The binder in this run, a nanobody, was modelled over a mixed patch of its target: a short helix with acidic, polar and hydrophobic side chains, flanked by tyrosines and acidic loops. The target was a CBM1 domain-containing protein from Laetiporus sulphureus 93-53, possibly just one domain of it. All structures and binding outcomes here were predicted by computer, not measured.

Target sequence: MTTFSTFVRTALVLVFVAQKAVAYRCYCVYPDGGSANTVSEICCVQTGGEWEGPTYCNVGADFGSFSRCCTDPSEGRENYHDSCYA

Starting nanobody: QVQLVESGGGSVQAGGSLRLSCAASGSTSNVRTYGWFRQAPGKEREGVAALKRSDGSAYYANSVKGRFTVSLDNAKNTVYLQMNSLKPEDTALYYCAALEASERRTSGGRPTLYWGQGTQVTVSA

The two are predicted to dock like this:
Amino acid sequence: MTTFSTFVRTALVLVFVAQKAVAYRCYCVYPDGGSANTVSEICCVQTGGEWEGPTYCNVGADFGSFSRCCTDPSEGRENYHDSCYA
Amino acid sequence: QVQLVESGGGSVQAGGSLRLSCAASGSTSNVRTYGWFRQAPGKEREGVAALKRSDGSAYYANSVKGRFTVSLDNAKNTVYLQMNSLKPEDTALYYCAALEASERRTSGGRPTLYWGQGTQVTVSA
Repeated sequence: MTTFSTFVRTALVLVFVAQKAVAYRCYCVYPDGGSANTVSEICCVQTGGEWEGPTYCNVGADFGSFSRCCTDPSEGRENYHDSCYA
Repeated sequence: QVQLVESGGGSVQAGGSLRLSCAASGSTSNVRTYGWFRQAPGKEREGVAALKRSDGSAYYANSVKGRFTVSLDNAKNTVYLQMNSLKPEDTALYYCAALEASERRTSGGRPTLYWGQGTQVTVSA
């Protein structure tokens, strides 16, 4: 009687699936719905994103900081919003 | 109305330093953010640095972080860009920009954006 003890370690590939993570492209939007391109560029600088002019900031997977910049009340932008897409 | 005048550009060898100035005049009390932008020949304009007036926070593009410093002298209404460890890739026309507070009842919440005419920086190898 022969016993094989096989430890199947699922190498859960904790591939930090960053290589397949959604990268968001974002921009700031005026209250009237128009694209606020220069605000978007400033917010891209503020958040360390990669500018993909003339409209979009590539913010990677986390757009929270960009959204907060677009809507920053200290800048008078509380009625703005951001638009992000993959 | 805000007028912006940049100065301090020039030619310098790689590794050198320059300090740009942006004198702001006119009705500047509504300016919330000052920014520096640059445009090299044949390239699109890019943001370099931003300074929030509300708390003095400064932000930088990845390509200049650790080498450039933006600051504001409120008494002189002048924004500075200290540029150290300059590289030939920093060669560009540098613009100062001022962004006013966005107000819902003016321009549909669209702030007025003011630009200077720019100052040339040339970095030779």

Numbering is sequential along each chain, not by an antibody scheme. At the start, the binder's framework met target Glu41 on the helix, while CDR1 and CDR2 met target Glu75. CDR2 also reached target Val45, Gln46, Asp72 and Ser74, and CDR3 covered target Tyr30, Asp32, Thr38 and Tyr80. A script chose the edits, and each step was compared with the current lead, initially the starting design.

## Step 1: Arg110→Gly

Binder Arg110, in CDR3, lay against target Tyr30 and formed a salt bridge with target Asp32. With glycine there, predicted binding was weaker, and the edit was dropped. The variant could not be placed reliably on the target. Arginine offers both a long stem to rest on an aromatic ring and a positive tip to pair with a carboxylate, and losing both probably explains the result.

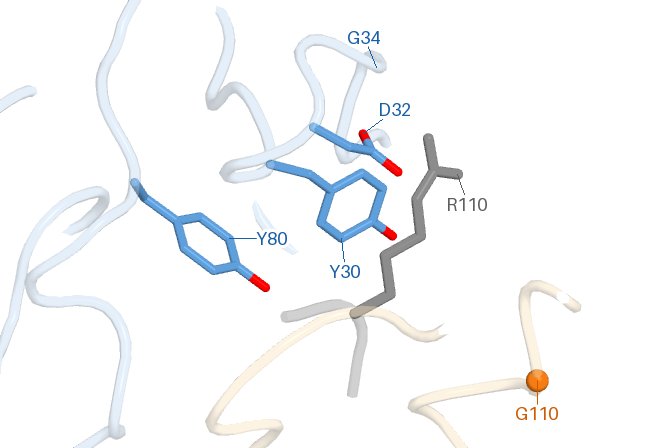
Arg110→Gly laid onto the earlier pose near target Tyr30 and Asp32, with the old side chain gray, the new residue orange and target residues blue. The close-ups each come from a single predicted structure, whose polar contacts are dashed; some don't hold up in repeat predictions, and the text doesn't count them.

## Step 2: Arg32→Lys

In CDR1, binder Arg32 rested against target Glu75. The swap gave a predicted gain, and the Lys32 design became the current lead. Lysine touched the same glutamate and kept a positive charge beside it. Its slimmer tip may have fitted more easily, but the contacts show no clear cause.

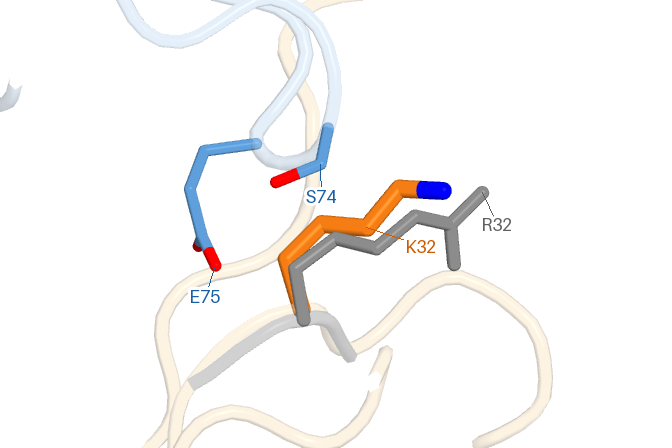
Arg32→Lys beside target Ser74 and Glu75.

## Step 3: Tyr59→Trp

Binder Tyr59, in CDR2, covered Val45 and Gln46 on the target helix. Tryptophan was predicted to destabilize the complex severely, so tyrosine stayed. No trustworthy pose emerged. Both residues are aromatic, but the larger double ring may not have fitted where the single ring lay against the helix.

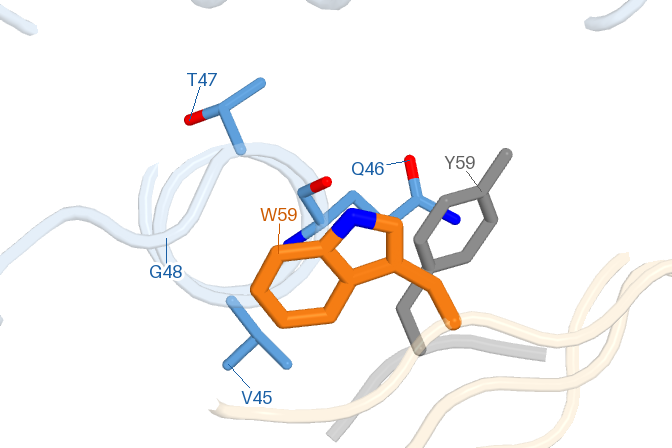
Tyr59→Trp with target Val45, Gln46, Thr47 and Gly48.

## Step 4: Gly108→Asp

Binder Gly108, in CDR3, only grazed target Pro31 and Asp32. The predicted effect was negative, and the edit was discarded. The new carboxylate sat close to that of target Asp32, and a hydrogen bond from binder Asn62 to target Glu50 disappeared. Repulsion may have contributed, though simply giving up glycine's backbone freedom could also have disturbed the loop.

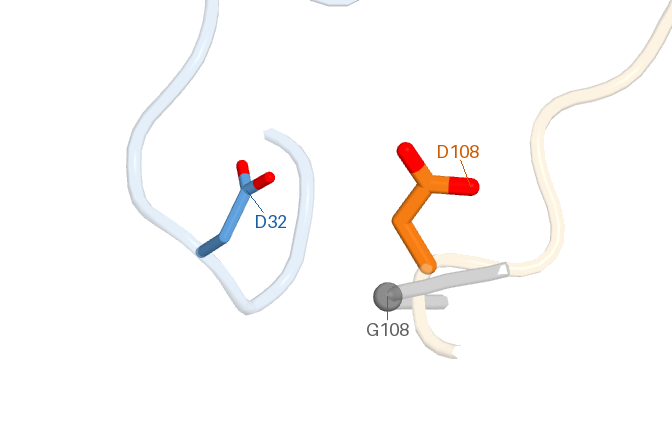
Gly108→Asp next to target Asp32.

## Step 5: Thr33→Leu + Gly108→Tyr

Binder Thr33, in CDR1, hydrogen-bonded to target Glu75, while Gly108 skimmed target Pro31 and Asp32. Together the edits brought a large predicted loss, and neither was kept. The binding position became uncertain. Leucine has no hydroxyl to offer the glutamate, and tyrosine put a bulky ring where there had been no side chain, but the blame cannot be divided between them.

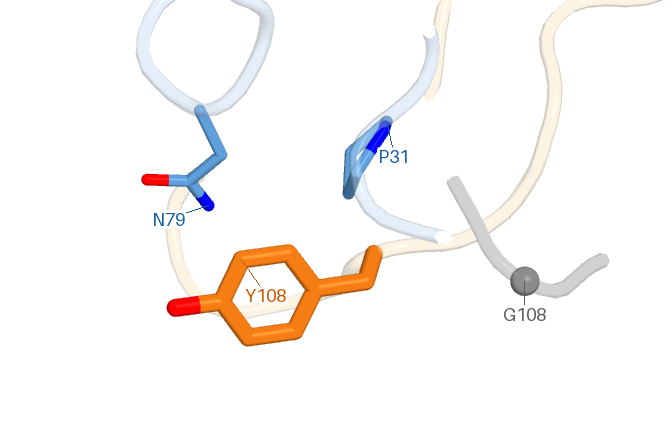
Gly108→Tyr laid onto the earlier pose, near target Pro31 and Asn79.

## Step 6: Gly109→Phe

In the current lead, binder Gly109 made only light contact with target Tyr30, Pro31 and Tyr80. Predicted binding came out weaker with phenylalanine, and glycine was retained. The ring merely brushed Tyr30. Two hydrogen bonds elsewhere were lost, from the backbone of binder Gly47 to target Glu41 and from binder Asn62 to target Glu50, which suggests that the added bulk shifted the whole nanobody.

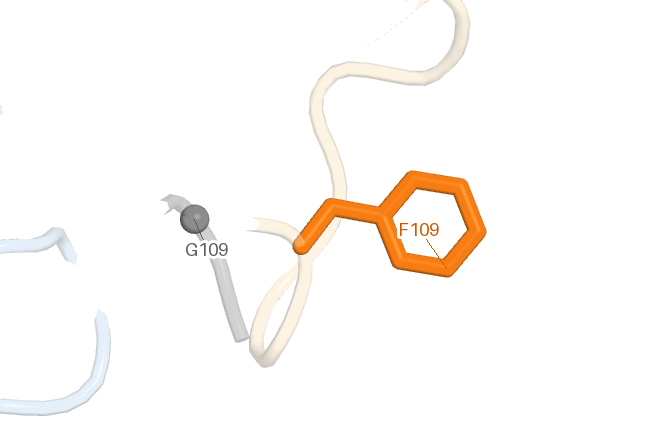
Gly109→Phe, with the old binder laid onto the new pose and no target residue close enough to draw.

## Step 7: Leu99→Phe + Gly109→Ser

Binder Leu99, in CDR3, nestled against Ile42 on the target helix, and Gly109 lay at the fringe of target Tyr30, Pro31 and Tyr80. The pair had a strongly negative predicted effect and was rejected. There was no dependable pose to inspect. Phenylalanine may have crowded the helix, serine may have constrained the loop, or both.

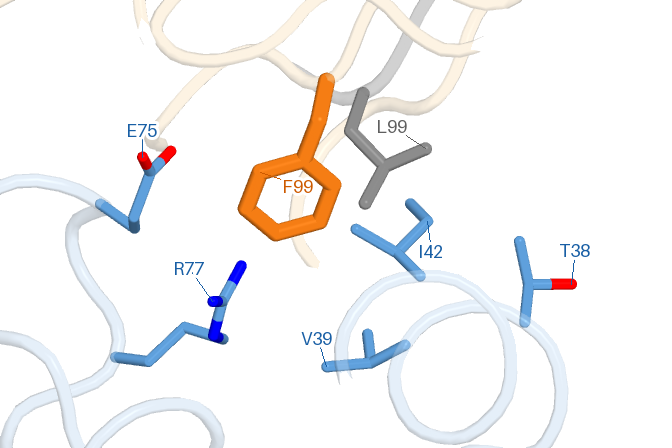
Leu99→Phe among target Thr38, Val39, Ile42, Glu75 and Arg77.

## Step 8: Arg110→Asp

This edit reversed the charge of the binder residue that leaned on target Tyr30 and paired with target Asp32. Predicted binding was much weaker, so arginine remained. The variant found no convincing position on the target. Like glycine, aspartate cannot supply arginine's reach or salt bridge, and bringing a negative charge toward Asp32 plausibly made this loss the larger one.

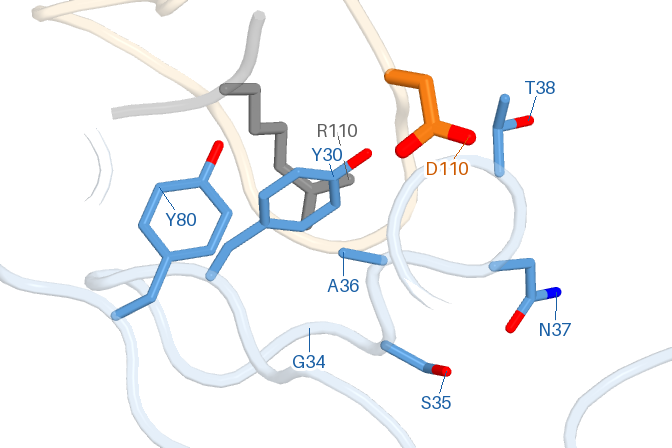
Arg110→Asp laid onto the earlier pose, near target Tyr30, Asn37, Thr38 and Tyr80.

## Step 9: Leu99→Trp

Binder Leu99, the partner of target Ile42, was changed on its own this time. A large predicted loss followed, and the current lead stood. Again the pose was unreliable. Taken with the phenylalanine pair in step 7, this suggests that the space beside the helix suited a branched aliphatic side chain better than a large, rigid ring.

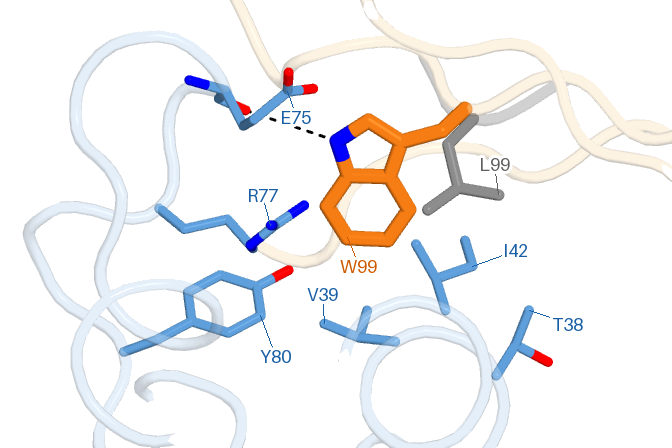
Leu99→Trp with target Thr38, Val39, Ile42 and Tyr80.

## Step 10: Ser102→Gln

Binder Ser102, in CDR3, by now made only glancing contact with target Gly76 and Tyr80. Predicted binding was essentially unchanged, and the edit was not adopted. Glutamine touched the same residues just as lightly, while binder Lys52 lost its hydrogen bond to target Ser74. The position seemed peripheral enough to take a longer polar side chain without profiting from it.

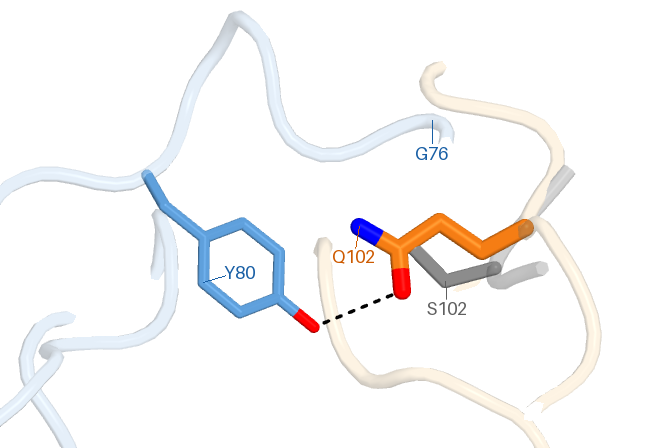
Ser102→Gln near target Gly76 and Tyr80.

## Step 11: Thr33→Arg

Binder Thr33 held a hydrogen bond to target Glu75. Arginine in its place was predicted to destabilize the complex greatly and was not kept. No credible pose was obtained. A positive charge near a glutamate looks attractive, but a side chain this long probably had no room at a site that threonine already reached.

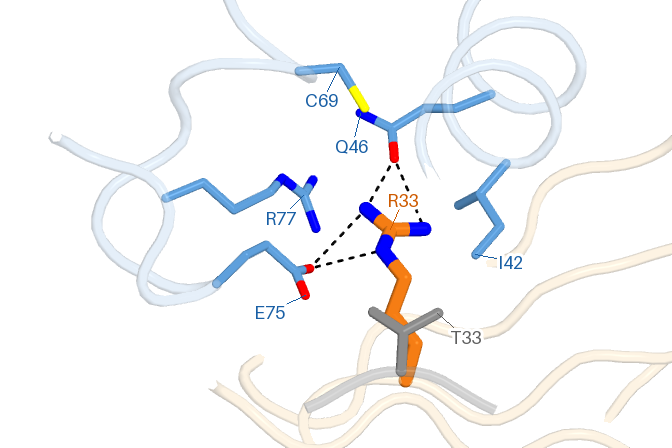
Thr33→Arg surrounded by target Ile42, Gln46, Glu75 and Arg77.

## Step 12: Gly108→Gln

Binder Gly108, at the edge of target Pro31 and Asp32, received a neutral polar side chain. The result was a predicted loss, and glycine stayed. Glutamine made no lasting contact with the target. Since an uncharged residue also cost something, repulsion is unlikely to be the whole story of step 4, and the loop may have depended on glycine's small size or flexibility.

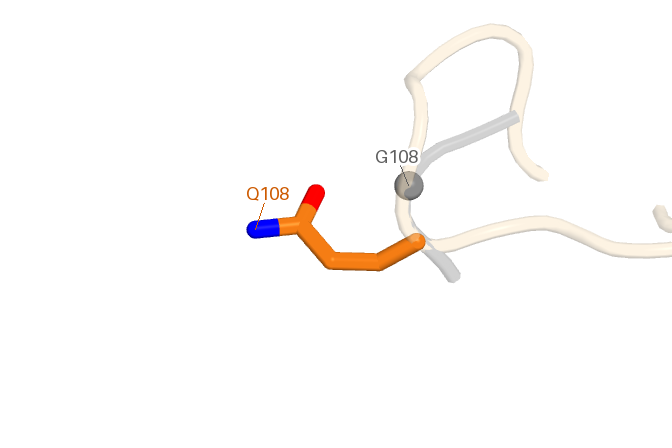
Gly108→Gln, with no target residue close enough to draw.

## Step 13: Leu113→Val

Binder Leu113, late in CDR3, sat against Thr38 on the target helix. With valine, predicted binding was much stronger, and this design, still carrying Lys32, became the current lead. Valine kept the contact with Thr38, and binder Leu99 now reached that residue as well. Removing leucine's branched tip may have let CDR3 settle more closely around the helix.

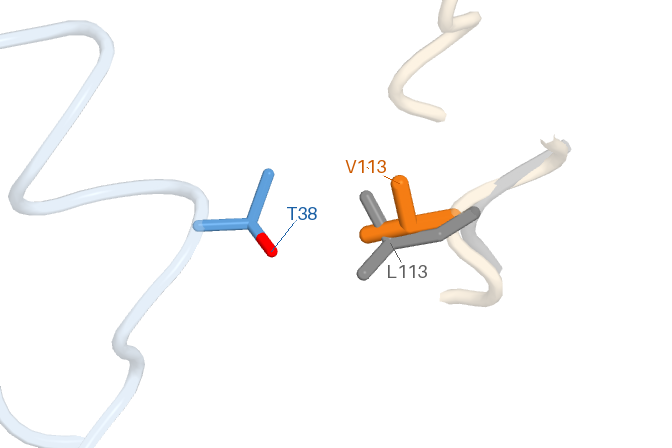
Leu113→Val against target Thr38.

## Step 14: Thr33→Ser

In the current lead, binder Thr33 both touched target Ile42 and hydrogen-bonded to target Glu75. Trimming it to serine had a negative predicted effect, so threonine was retained. The hydrogen bond survived, but the Ile42 contact went, as did that between binder Leu99 and target Thr38. Threonine apparently did two jobs in a small space, its hydroxyl serving the glutamate and its methyl the isoleucine.

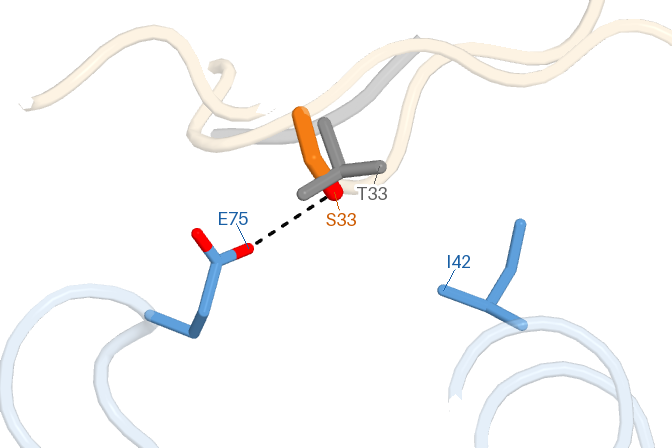
Thr33→Ser with target Ile42 and Glu75.

## Step 15: Arg110→Leu

Binder Arg110 still lay along target Tyr30 and formed its salt bridge with target Asp32. Leucine weakened predicted binding and was set aside. It had no persistent target contact, and binder Pro111 came away from Tyr30, although binder Thr112 gained a hydrogen bond to that tyrosine. All three replacements lacked arginine's length and positive charge, and hydrophobic bulk did not appear to compensate.

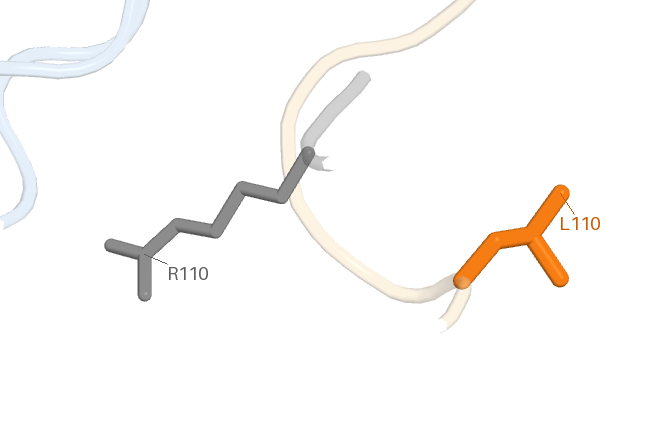
Arg110→Leu, with the old binder laid onto the new pose and no target residue near enough to show.

## Step 16: Gly35→Asp

Binder Gly35, in CDR1, was in faint contact with target Ile42. The predicted effect of aspartate was strongly negative, and the edit went no further. The complex could not be modelled with confidence. A carboxylate here would probably be squeezed against a hydrophobic side chain and cut off from water, so even a light contact may mark a place with no spare room.

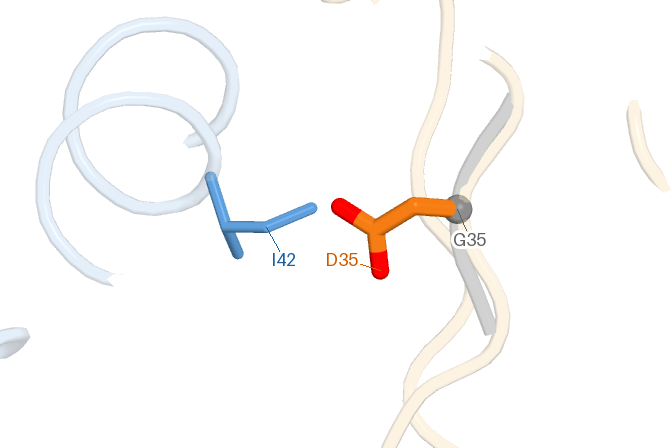
Gly35→Asp laid onto the earlier pose, beside target Ile42.

## Step 17: Tyr59→Asn

Binder Tyr59, spanning target Val45 and Gln46, was exchanged for a small amide. This gave a predicted loss and left the current lead in place. Asparagine touched Gln46 and hydrogen-bonded to its backbone, and binder Lys52 also reached Gln46. However, the Val45 contact vanished, and binder Leu99 left target Thr38. Given the tryptophan result, tyrosine seemed well sized to cover both helix residues without crowding them.

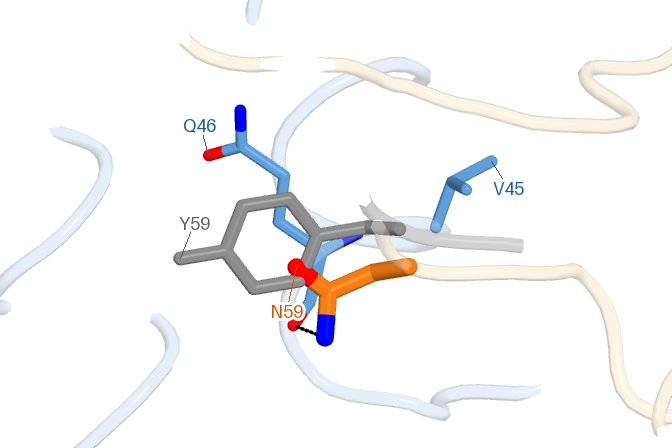
Tyr59→Asn with target Val45 and Gln46.

## Step 18: Pro111→Glu + Val113→Gln

Binder Pro111 rested on target Tyr30 and Tyr80, and binder Val113 on target Thr38. The two edits together were predicted to stabilize the complex, and both entered the current lead. Glu111 stayed against Tyr30 and hydrogen-bonded to both tyrosines, with a backbone hydrogen bond to Tyr80 too. Gln113 kept the Thr38 contact and added a hydrogen bond, while binder Ala50 lost touch with target Ile42. Giving these hydroxyl-bearing target residues polar partners probably helped, but neither edit can be credited alone.

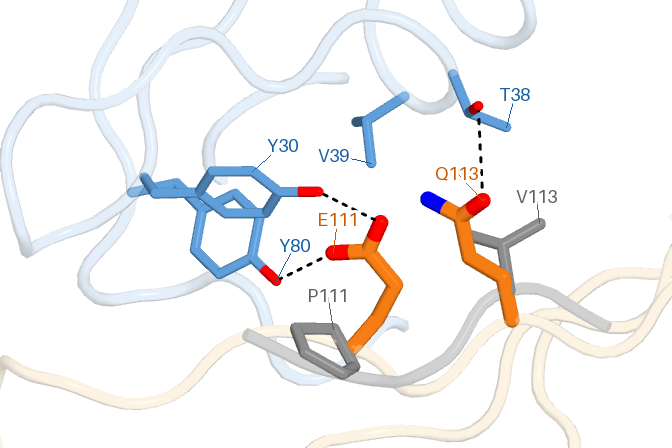
Pro111→Glu + Val113→Gln with target Tyr30, Thr38, Val39 and Tyr80.

## Step 19: Ser54→Gln

Binder Ser54, in CDR2, only just reached target Ser74. Glutamine made no appreciable difference to predicted binding and was not carried forward. It hydrogen-bonded to Ser74, but binder Lys52 lost its own bond there. Binder Arg45 gained a backbone hydrogen bond to target Trp51, and binder Arg105 gained a salt bridge with target Glu78 and a backbone hydrogen bond to target Asn79. The exchange at Ser74 may have cancelled out, but why the other contacts added nothing is unclear.

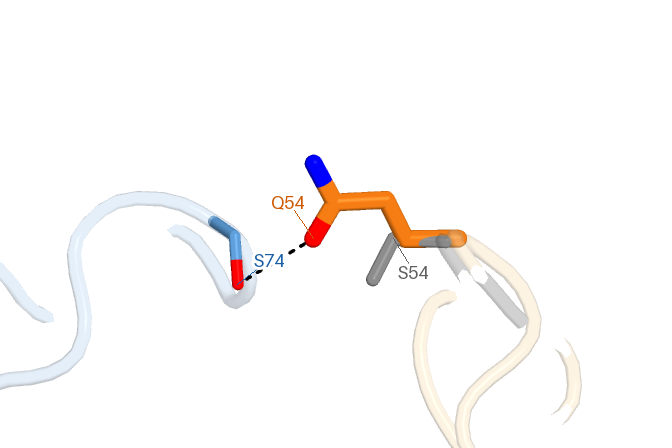
Ser54→Gln beside target Ser74.

## What this target wants from a binder

The best design came from step 18 and differed from the start by Arg32→Lys + Pro111→Glu + Leu113→Gln. Its predicted binding was much stronger than that of the starting nanobody, and its interface was modelled with confidence.

Final nanobody: QVQLVESGGGSVQAGGSLRLSCAASGSTSNVKTYGWFRQAPGKEREGVAALKRSDGSAYYANSVKGRFTVSLDNAKNTVYLQMNSLKPEDTALYYCAALEASERRTSGGRETQYWGQGTQVTVSA

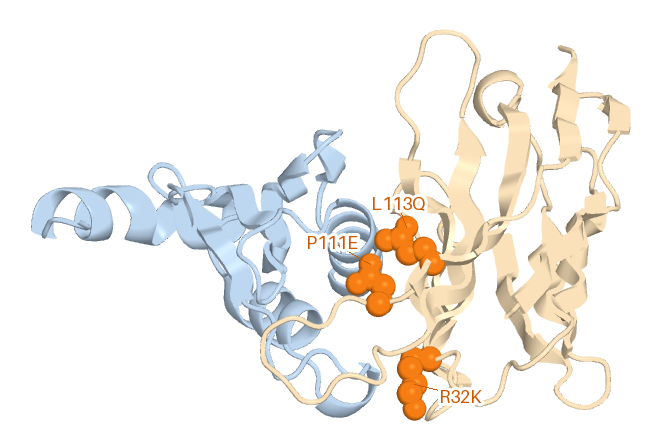
The final complex, with the target pale blue, the binder pale orange and the side chains that differ from the start as orange spheres.

Along the target helix, the predictions favored closely fitted side chains: binder Leu99 against Thr38 and Ile42, Tyr59 over Val45 and Gln46, and Thr33 between Ile42 and Glu75. Target Glu41 was held by binder Phe37, Arg45 and the backbone of Glu46 and Gly47, although none of these was edited.

At the target's acidic residues, the predictions favored positive partners, with binder Arg110 at Asp32 and Lys32 beside Glu75. The unedited binder Lys52 paired with target Asp72 in the same way. At target Tyr30, Tyr80 and Thr38, they favored side chains that both touch and hydrogen-bond, as binder Glu111 and Gln113 did together. Position 113 also did much better with valine than with leucine.

The predictions argued against replacing binder Arg110, enlarging Thr33, Tyr59 or Leu99, or shrinking Thr33 or Tyr59. They also disfavored placing a carboxylate by target Asp32 or Ile42, and favored leaving binder positions 35, 108 and 109 as glycine.